User: What are the two sequences?

Expert: The target is a DUF2383 domain-containing protein from Flavobacteriaceae: MANNLIDELNKILTNTLNYQEALSSLAESVSHEPTKDKLVEFARVAEKESKTLMQVISENGGQIESTARQTDQEAISWMPRTSPDPSNMQSVLESLIEAERNKEGAYQKLLSHENISRKMKNALKNHRLEAEANLKHFQSALQAIEKKQD

The starting design is a 68-residue minibinder: MSEELKEKFEKVLAEADEKGLEFRRKLIKVVAAESDDEDEDFEEGKKFLEEKGLTVEEFIELFKKYLE

The two are predicted to dock like this:
């Protein structure tokens, strides 16, 4: 039986894989090339994060239990279930902000576990900080769009 | 906080934005690890900060404040 930490890591792994898929799908739908390029970059980051999570799980004696690359993951998905309108940058940014808030919260909960090795803790802090940096970036971009619409 | 340090930090962030998310990831590893240097990305990030005149400790403090 996997311990509570391994179960939480596998939940985060599932969410990360689903987020990667959602970002890639959104990138295909967006016509604005700079936005499309950024979404592809975010999907690549999610892919790298999923590989790090798999390594962390394995190094701590767990089994990789995520088999889902499904768009409908119970309610644990980072991205909102309703896809944003890809032609509406405000809608896209709002969805990304929600996803990164969910990601940051999940990592914050994970980091509250006791007996986390220094190496694992550093990897998880790295992923949480990525979410915080993305939030800062997306919120600034959204604010700039809203000011121009005035 | 020193205006000189703030200017160095802002230049680092601007250059990281120009280089892309993969490079930003290296700088974030510096913040996450503090002084753990087993990661190639951590060492690359540390070297970059030193070239820009920032210690790891200065960058960590400034970055955490930036995220507030």
């Amino acid at each position: 039986m996997a311990n509570n930490l391994i179960d939480e890591l596998n939940k985060i792994l599932t969410n990360t894989l689903n987020y990667q898929e959602a970002l890639s799908s959104l990138a295909e739908s967006v016509s604005h090339e700079p936005t499309k390029d950024k979404l592809v970059e975010f999907a690549r980051v999610a892919e790298k994060e999923s590989k790090t999570l798999m390594q962390v799980i394995s190094e701590n004696g767990g089994q990789i239990e995520s088999t889902a690359r499904q768009t409908d993951q119970e309610a644990i998905s980072w991205m909102p279930r309703t896809s944003p309108d890809p032609s509406n940058m405000q809608s896209v940014l709002e969805s990304l902000i929600e996803a990164e808030r969910n990601k940051e919260g999940a990592y914050q909960k994970l980091l509250s576990h006791e007996n986390i090795s220094r190496k694992m803790k550093n990897a998880l802090k790295n992923h949480r900080l990525e979410a915080e940096a993305n939030l800062k970036h997306f919120q600034s971009a959204l604010q700039a769009i809203e000011k121009k619409q005035d | 906080m020193s205006e000189e340090l703030k200017e160095k930090f802002e230049k680092v962030l601007a250059e990281a934005d120009e280089k892309g998310l993969e490079f930003r990831r290296k700088l974030i590893k510096v913040v996450a690890a503090e002084s753990d240097d087993e990661d190639e990305d951590f060492e690359e990030g540390k070297k970059f900060l030193e070239e820009k005149g920032l210690t790891v400790e200065e960058f960590i403090e400034l970055f955490k404040k930036y995220l507030e």

User: Where do they meet?

Expert: The site spans two helical stretches of the target, Lys38 to Thr52 and Arg118 to His137, where charged and polar residues surround the nonpolar Phe42, Val45, Leu129 and Ala133. The binder faces it mainly with helix 2, plus the following loop and the end of helix 4. All structures and binding outcomes here are computed predictions, not measurements.

Mutations are always in the binder, and the residues they touch are the target's. Each design is compared with the reference, the best so far, initially the starting design.

User: Val31 in helix 2 rests against the target's Leu129. Does Val31 to Gly show enhanced affinity over the reference?

Expert: No, predicted affinity is diminished, and no reliable pose emerges. Glycine probably both uncovers Leu129 and loosens the helix.

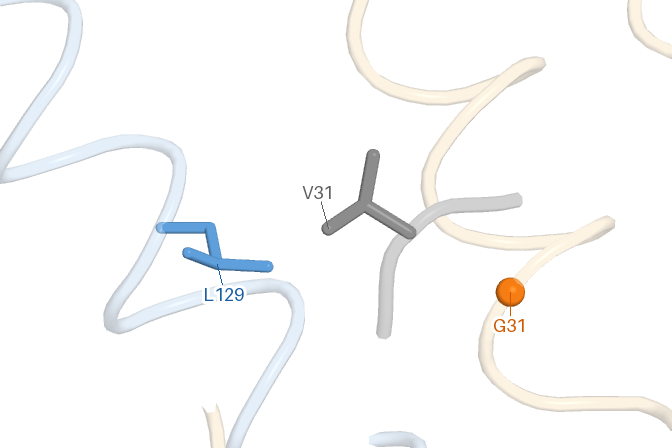
Val31 to Gly beside Leu129, with the old side chain gray, the new one orange and the target's residues blue. Only one of the repeated predictions is pictured each time, with dashes for its possible hydrogen bonds; the text counts only contacts that most of the models share.

User: Ala33 in helix 2 grazes Arg118 and Asn122, while Leu67 in helix 4 lies against Glu132 and Ala133. What consequence do Ala33 to Ser and Leu67 to Phe have together?

Expert: Predicted binding becomes weaker. The binder's placement is uncertain, and this pair alone cannot show which mutation is responsible.

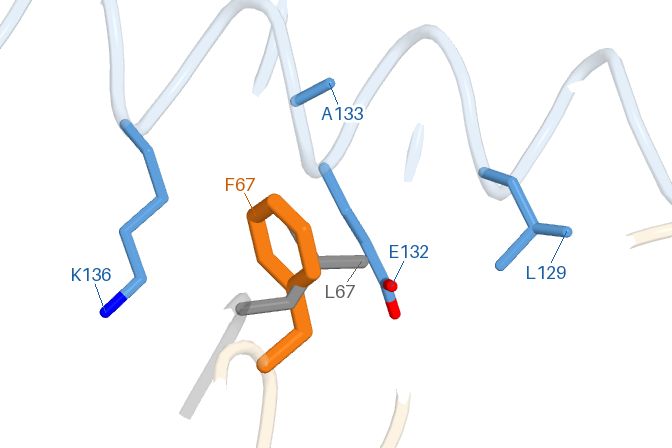
Leu67 to Phe with the target's Leu129, Glu132, Ala133 and Lys136.

User: In helix 2, Arg24 forms a salt bridge with Glu130 and a hydrogen bond to Asn134. Arg25 pairs with Glu49 and leans on Glu130. Is Arg24 to Tyr with Arg25 to Ser bad news for binding?

Expert: Yes, the prediction is bad news, with no dependable pose. Removing both positive charges plausibly leaves those target glutamates without partners.

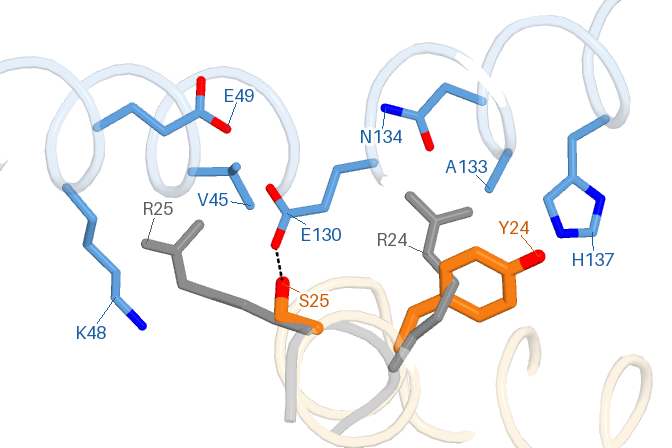
Arg24 to Tyr and Arg25 to Ser near the target's Glu49, Glu130 and Asn134.

User: Glu22 in helix 2 lies along Lys48 and forms a salt bridge with it, and Ala33 brushes Arg118 and Asn122. Is Glu22 to Asp with Ala33 to Ser an upgrade or a downgrade?

Expert: A predicted upgrade, and it becomes the reference. Asp22 keeps the salt bridge without the packing, and Ser33 only skims Asn122. These contacts don't explain the gain.

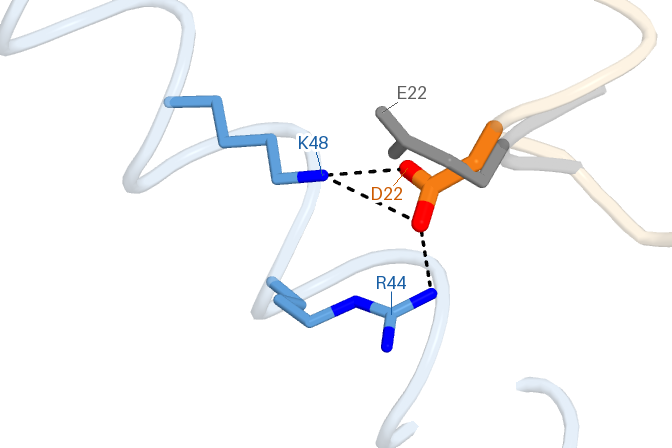
Glu22 to Asp beside the target's Arg44 and Lys48.

User: Leu67 now rests on Glu132. What is your best estimate for Leu67 to Phe alone: does it strengthen, weaken or preserve binding?

Expert: It weakens binding greatly, by this estimate, and leaves the pose unresolved. The bulkier, more rigid ring may not fit the way this reference sits.

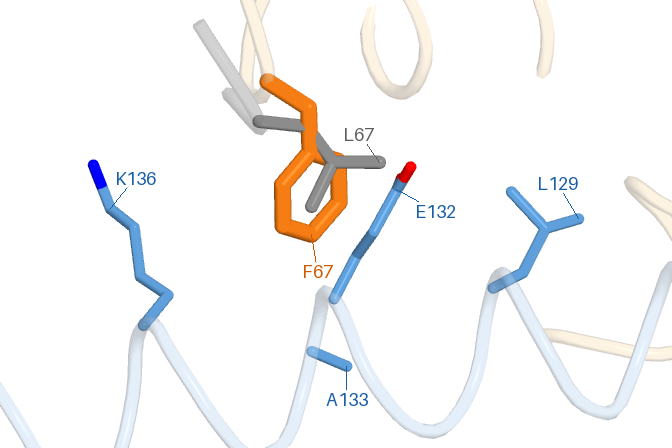
Leu67 to Phe near the target's Glu132 and Ala133.

User: Arg25 now touches Val45, Lys48 and Glu130, pairing with the glutamate but sitting near the lysine's like charge. Ser35, in the loop, grazes Arg118. Does Arg25 to Tyr with Ser35 to Gly make a stronger binder or a weaker one?

Expert: A stronger binder in the prediction, so both mutations carry forward. Tyr25 lies against Lys48, Asn126 and Glu130 and hydrogen-bonds to Asn126. Gly35 makes no lasting contact, but the binder's Asp36 gains a salt bridge with Arg118. A neutral ring may relieve repulsion, and glycine may let the loop adjust, though their effects aren't separated.

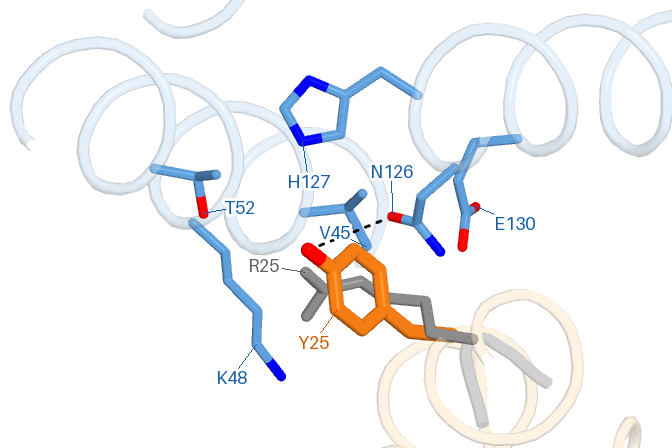
Arg25 to Tyr among the target's Lys48, Asn126, His127 and Glu130.

User: In helix 2, Ile28 nestles against Asn126, Leu129 and Glu130, and Ala32 against Lys125 and Asn126. Leu67 meets Glu132 and Ala133. Do Ile28 to Asn, Ala32 to His and Leu67 to Asn together enhance affinity?

Expert: No, computed affinity is sharply diminished, with no trustworthy pose. Losing so much nonpolar packing is a likely cause, and histidine might crowd the space alanine occupied.

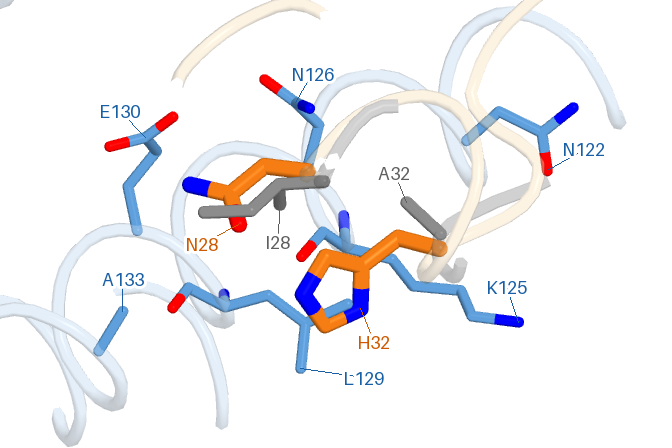
Ile28 to Asn and Ala32 to His near the target's Lys125, Asn126 and Leu129, with the variant laid onto the earlier pose.

User: Asp22 now only brushes Arg44. What does changing Asp22 to Glu do to binding?

Expert: Predicted binding becomes stronger, making this the reference. Glu22 settles against Arg44. The binder's Tyr25 gains a hydrogen bond to His127, its Lys29 meets Asn126, and its Leu21 trades Val45 for Lys38. Longer reach may suit the pose adopted since Tyr25 and Gly35 arrived.

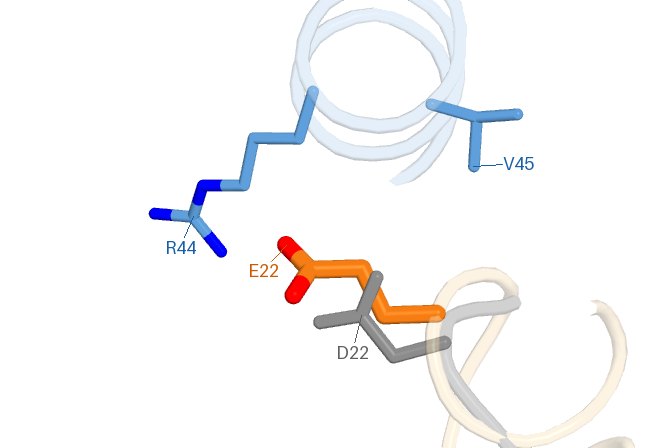
Asp22 to Glu beside the target's Arg44 and Val45.

User: Asp17 in helix 1 forms a salt bridge with Lys38, and Leu67 sits on Glu132 and Ala133. Is Asp17 to Glu with Leu67 to Phe bad news?

Expert: Yes, very bad news for predicted binding. Glu17 has a backbone hydrogen bond to Lys38 in place of the salt bridge, while Phe67 keeps leucine's partners. The lost charge pair may matter, but the binder's Glu34 gains one with Lys125, so the contacts don't explain a drop this large.

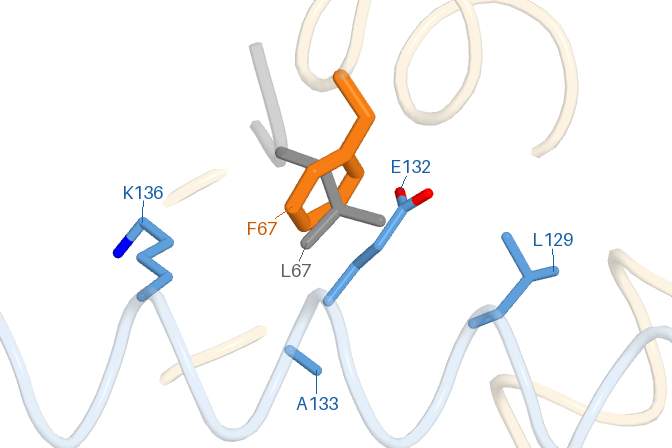
Leu67 to Phe shown with the target's Glu132, Ala133 and Lys136.

User: Ser33 skims Asn122, and Asp36 in the loop holds Arg118 through a salt bridge and a backbone hydrogen bond. Upgrade or downgrade for Ser33 to Gly with Asp36 to Gln?

Expert: A large predicted downgrade. Gly33 has no stable contact, Gln36 hydrogen-bonds to the backbone of Asn122, and the binder's Tyr25 loses its bond to His127. Giving up the loop's charge pair may unsettle helix 2, as may glycine's flexibility.

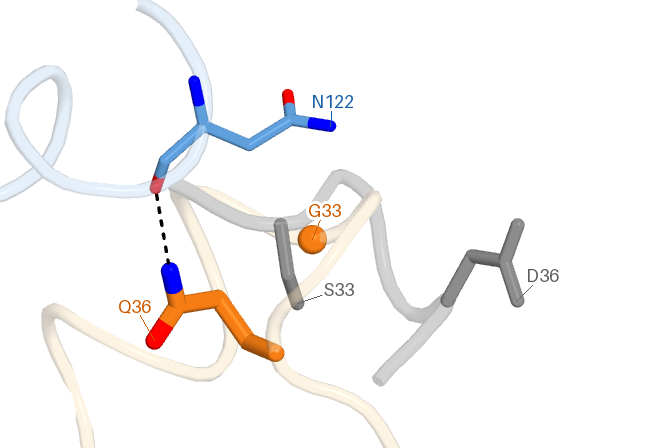
Ser33 to Gly and Asp36 to Gln near the target's Asn122, with the old binder laid onto the new pose.

User: Asp17 pairs with Lys38, Leu67 touches Glu132 and Ala133, and Glu61 in helix 4 has no regular partner on the target. How do you estimate Asp17 to Glu, Glu61 to Lys and Leu67 to Phe affect binding?

Expert: They weaken it markedly, by this estimate. Glu17 merely grazes Lys38, Glu41 and His137, while Phe67 extends to Lys136. Lys61 stays out of contact, which may be why it offers no rescue.

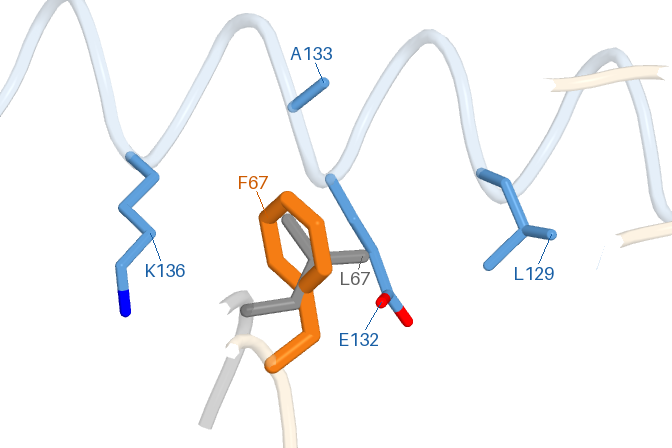
Leu67 to Phe beside the target's Leu129, Glu132, Ala133 and Lys136.

User: Val31 covers Leu129, and Leu67 meets Glu132 and Ala133. Which describes Val31 to Ala with Leu67 to Met, a stronger binder or a weaker one?

Expert: A much weaker one, as modelled. Met67 keeps the same partners, but Ala31 hardly reaches Leu129. Together with the glycine result, this suggests position 31 needs some bulk, although methionine may share the blame.

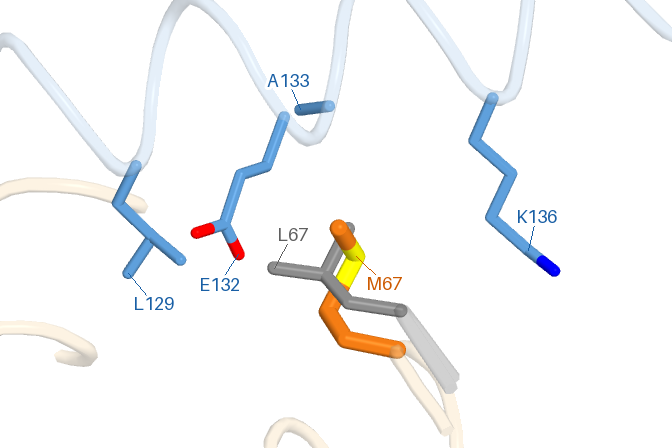
Leu67 to Met near the target's Glu132 and Ala133.

User: Asp37 in the loop brushes Arg118 and Asn122, Asp17 pairs with Lys38, and Leu67 lies on Glu132 and Ala133. Do Asp17 to Glu, Asp37 to Glu and Leu67 to Phe enhance affinity?

Expert: Yes, predicted affinity is enhanced, and all three enter the reference. Glu37 hydrogen-bonds to Asn122. Glu17 makes a backbone hydrogen bond to Lys38 and also bonds to His137. Phe67 spreads over Glu132, Ala133 and Lys136, and the binder's Leu13 also meets Lys136, though its Asp41 loses a salt bridge with Lys48.

The other two mutations fared badly as a pair, so Glu37 makes the difference in this combination. Its extra length may anchor the loop in a pose that suits them.

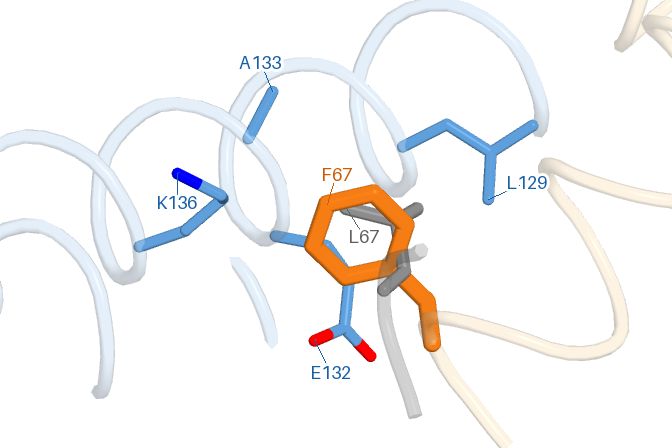
Leu67 to Phe with the target's Leu129, Glu132, Ala133 and Lys136 drawn.

User: Ile28 sits against Asn126, Leu129 and Glu130. What consequence does Ile28 to Gln have?

Expert: Predicted binding becomes far weaker, and no convincing pose is found. A flexible polar amide is probably a poor cover for Leu129.

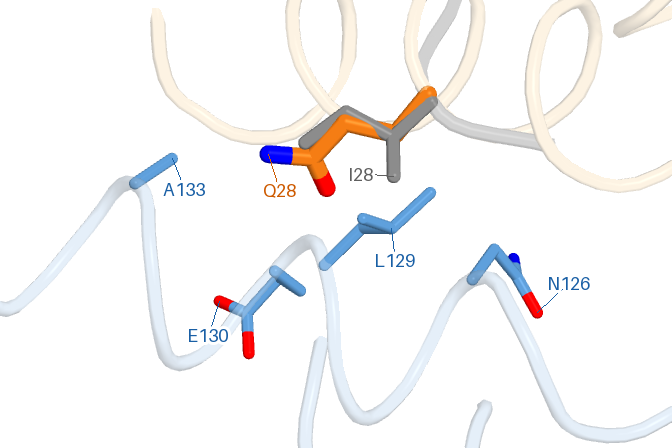
Ile28 to Gln among the target's Asn126, Leu129, Glu130 and Ala133.

User: Leu21 in helix 2 fits against Lys38, Glu41 and Phe42, with a backbone hydrogen bond to Glu41. Arg24 pairs with Glu130, bonds to Asn134 and lies on Ala133. Is Leu21 to Tyr with Arg24 to Tyr bad news?

Expert: Yes, very bad news in the prediction, and the binder cannot be placed reliably. The rings may crowd the interface, and tyrosine cannot replace arginine's salt bridge.

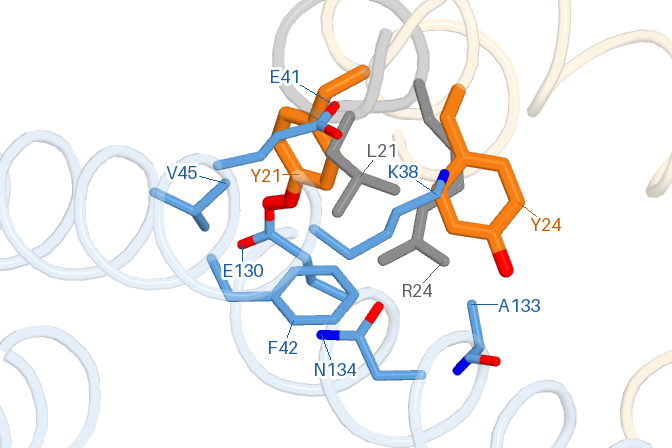
Leu21 to Tyr and Arg24 to Tyr near the target's Glu41, Phe42, Glu130 and Asn134.

User: Back at Ile28, with its partners Asn126, Leu129 and Glu130, is Ile28 to Thr an upgrade or a downgrade?

Expert: A steep predicted downgrade. Thr28 hydrogen-bonds to Asn126 and Glu130 and still touches Leu129, but the binder's helix 1 loses contacts with Lys136 and His137. New hydrogen bonds apparently cannot replace isoleucine's nonpolar bulk.

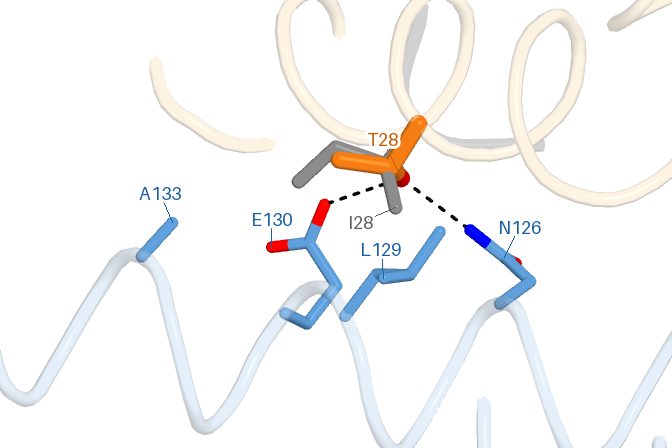
Ile28 to Thr beside the target's Asn126, Leu129 and Glu130.

User: Lys29 in helix 2 makes a backbone hydrogen bond to Asn126. Would you estimate that Lys29 to Leu strengthens, weakens or preserves binding?

Expert: It weakens it substantially, by this estimate. Leu29 just grazes Asn122, the pose shifts, and the binder's helix 1 loses contacts with Lys38, Lys136 and His137. Leucine may suit these polar surroundings poorly, though a backbone bond alone doesn't explain the preference for lysine.

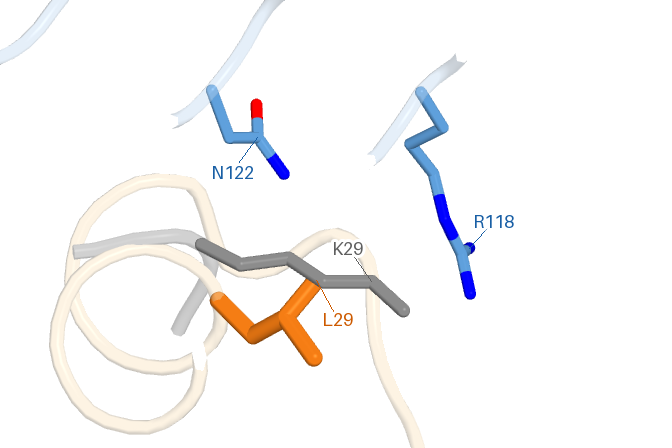
Lys29 to Leu near the target's Arg118 and Asn122, with the old binder laid onto the new pose.

User: Glu22 now skims Arg44 and Val45. Tyr25 touches Lys48, Asn126, His127 and Glu130, hydrogen-bonding to Asn126 and His127. Does Glu22 to Asp with Tyr25 to Phe give a stronger or a weaker binder?

Expert: A far weaker one by prediction, without a well-defined pose. Phenylalanine lacks tyrosine's hydrogen-bonding hydroxyl, but Asp22 has already trailed glutamate alongside Tyr25, so both may contribute.

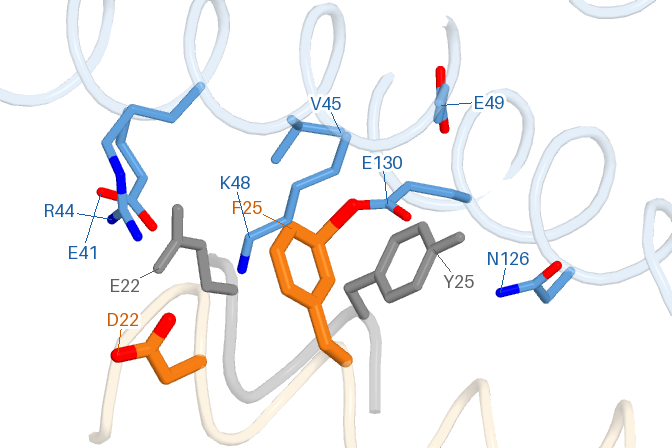
Glu22 to Asp and Tyr25 to Phe near the target's Arg44, Lys48, Asn126 and Glu130.

User: Which design is best overall?

Expert: The one carrying Glu17, Tyr25, Ser33, Gly35, Glu37 and Phe67. It is predicted to bind far better than the start, with a confidently modelled interface.

Its sequence is: MSEELKEKFEKVLAEAEEKGLEFRYKLIKVVASEGDEEDEDFEEGKKFLEEKGLTVEEFIELFKKYFE

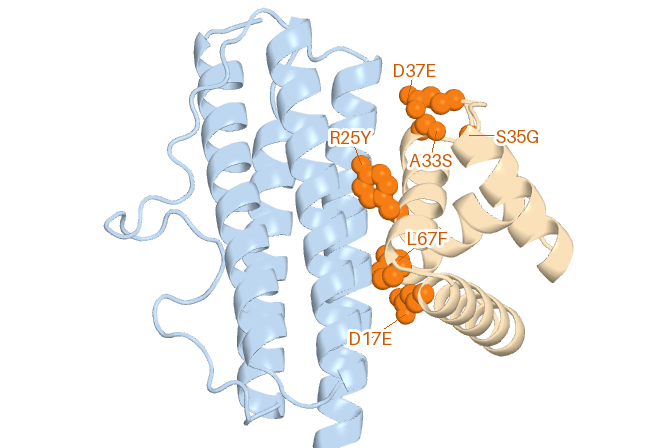
The whole final complex, with the target pale blue, the binder pale orange and side chains that differ from the start as orange spheres.

User: So what does this target want from a binder?

Expert: The predictions favor a helix 2 that presents nonpolar Ile28 and Val31 to the target's Leu129, Leu21 to Phe42, and small Ala32 to Lys125 and Asn126. Beside these, they favor a positive Arg24 for Glu130 and a Tyr25 that both packs and hydrogen-bonds at Asn126 and His127, with glutamate at 22 once that tyrosine is present.

At the edges, they favor acidic loop residues, with Glu34 facing the target's Lys125 and Glu37 reaching Asn122. Glu17 meets His137, and the binder's Phe63, Tyr66 and Phe67 cover the stretch from Leu129 to Lys136. Phe67 is conditional, appearing in an improved design only alongside Glu17 and Glu37.

The predictions argue against polar residues at binder position 28, smaller ones at 31 and leucine at 29. On evidence from combined mutations, they also disfavor replacing Arg24, removing Tyr25's hydroxyl or neutralizing Asp36.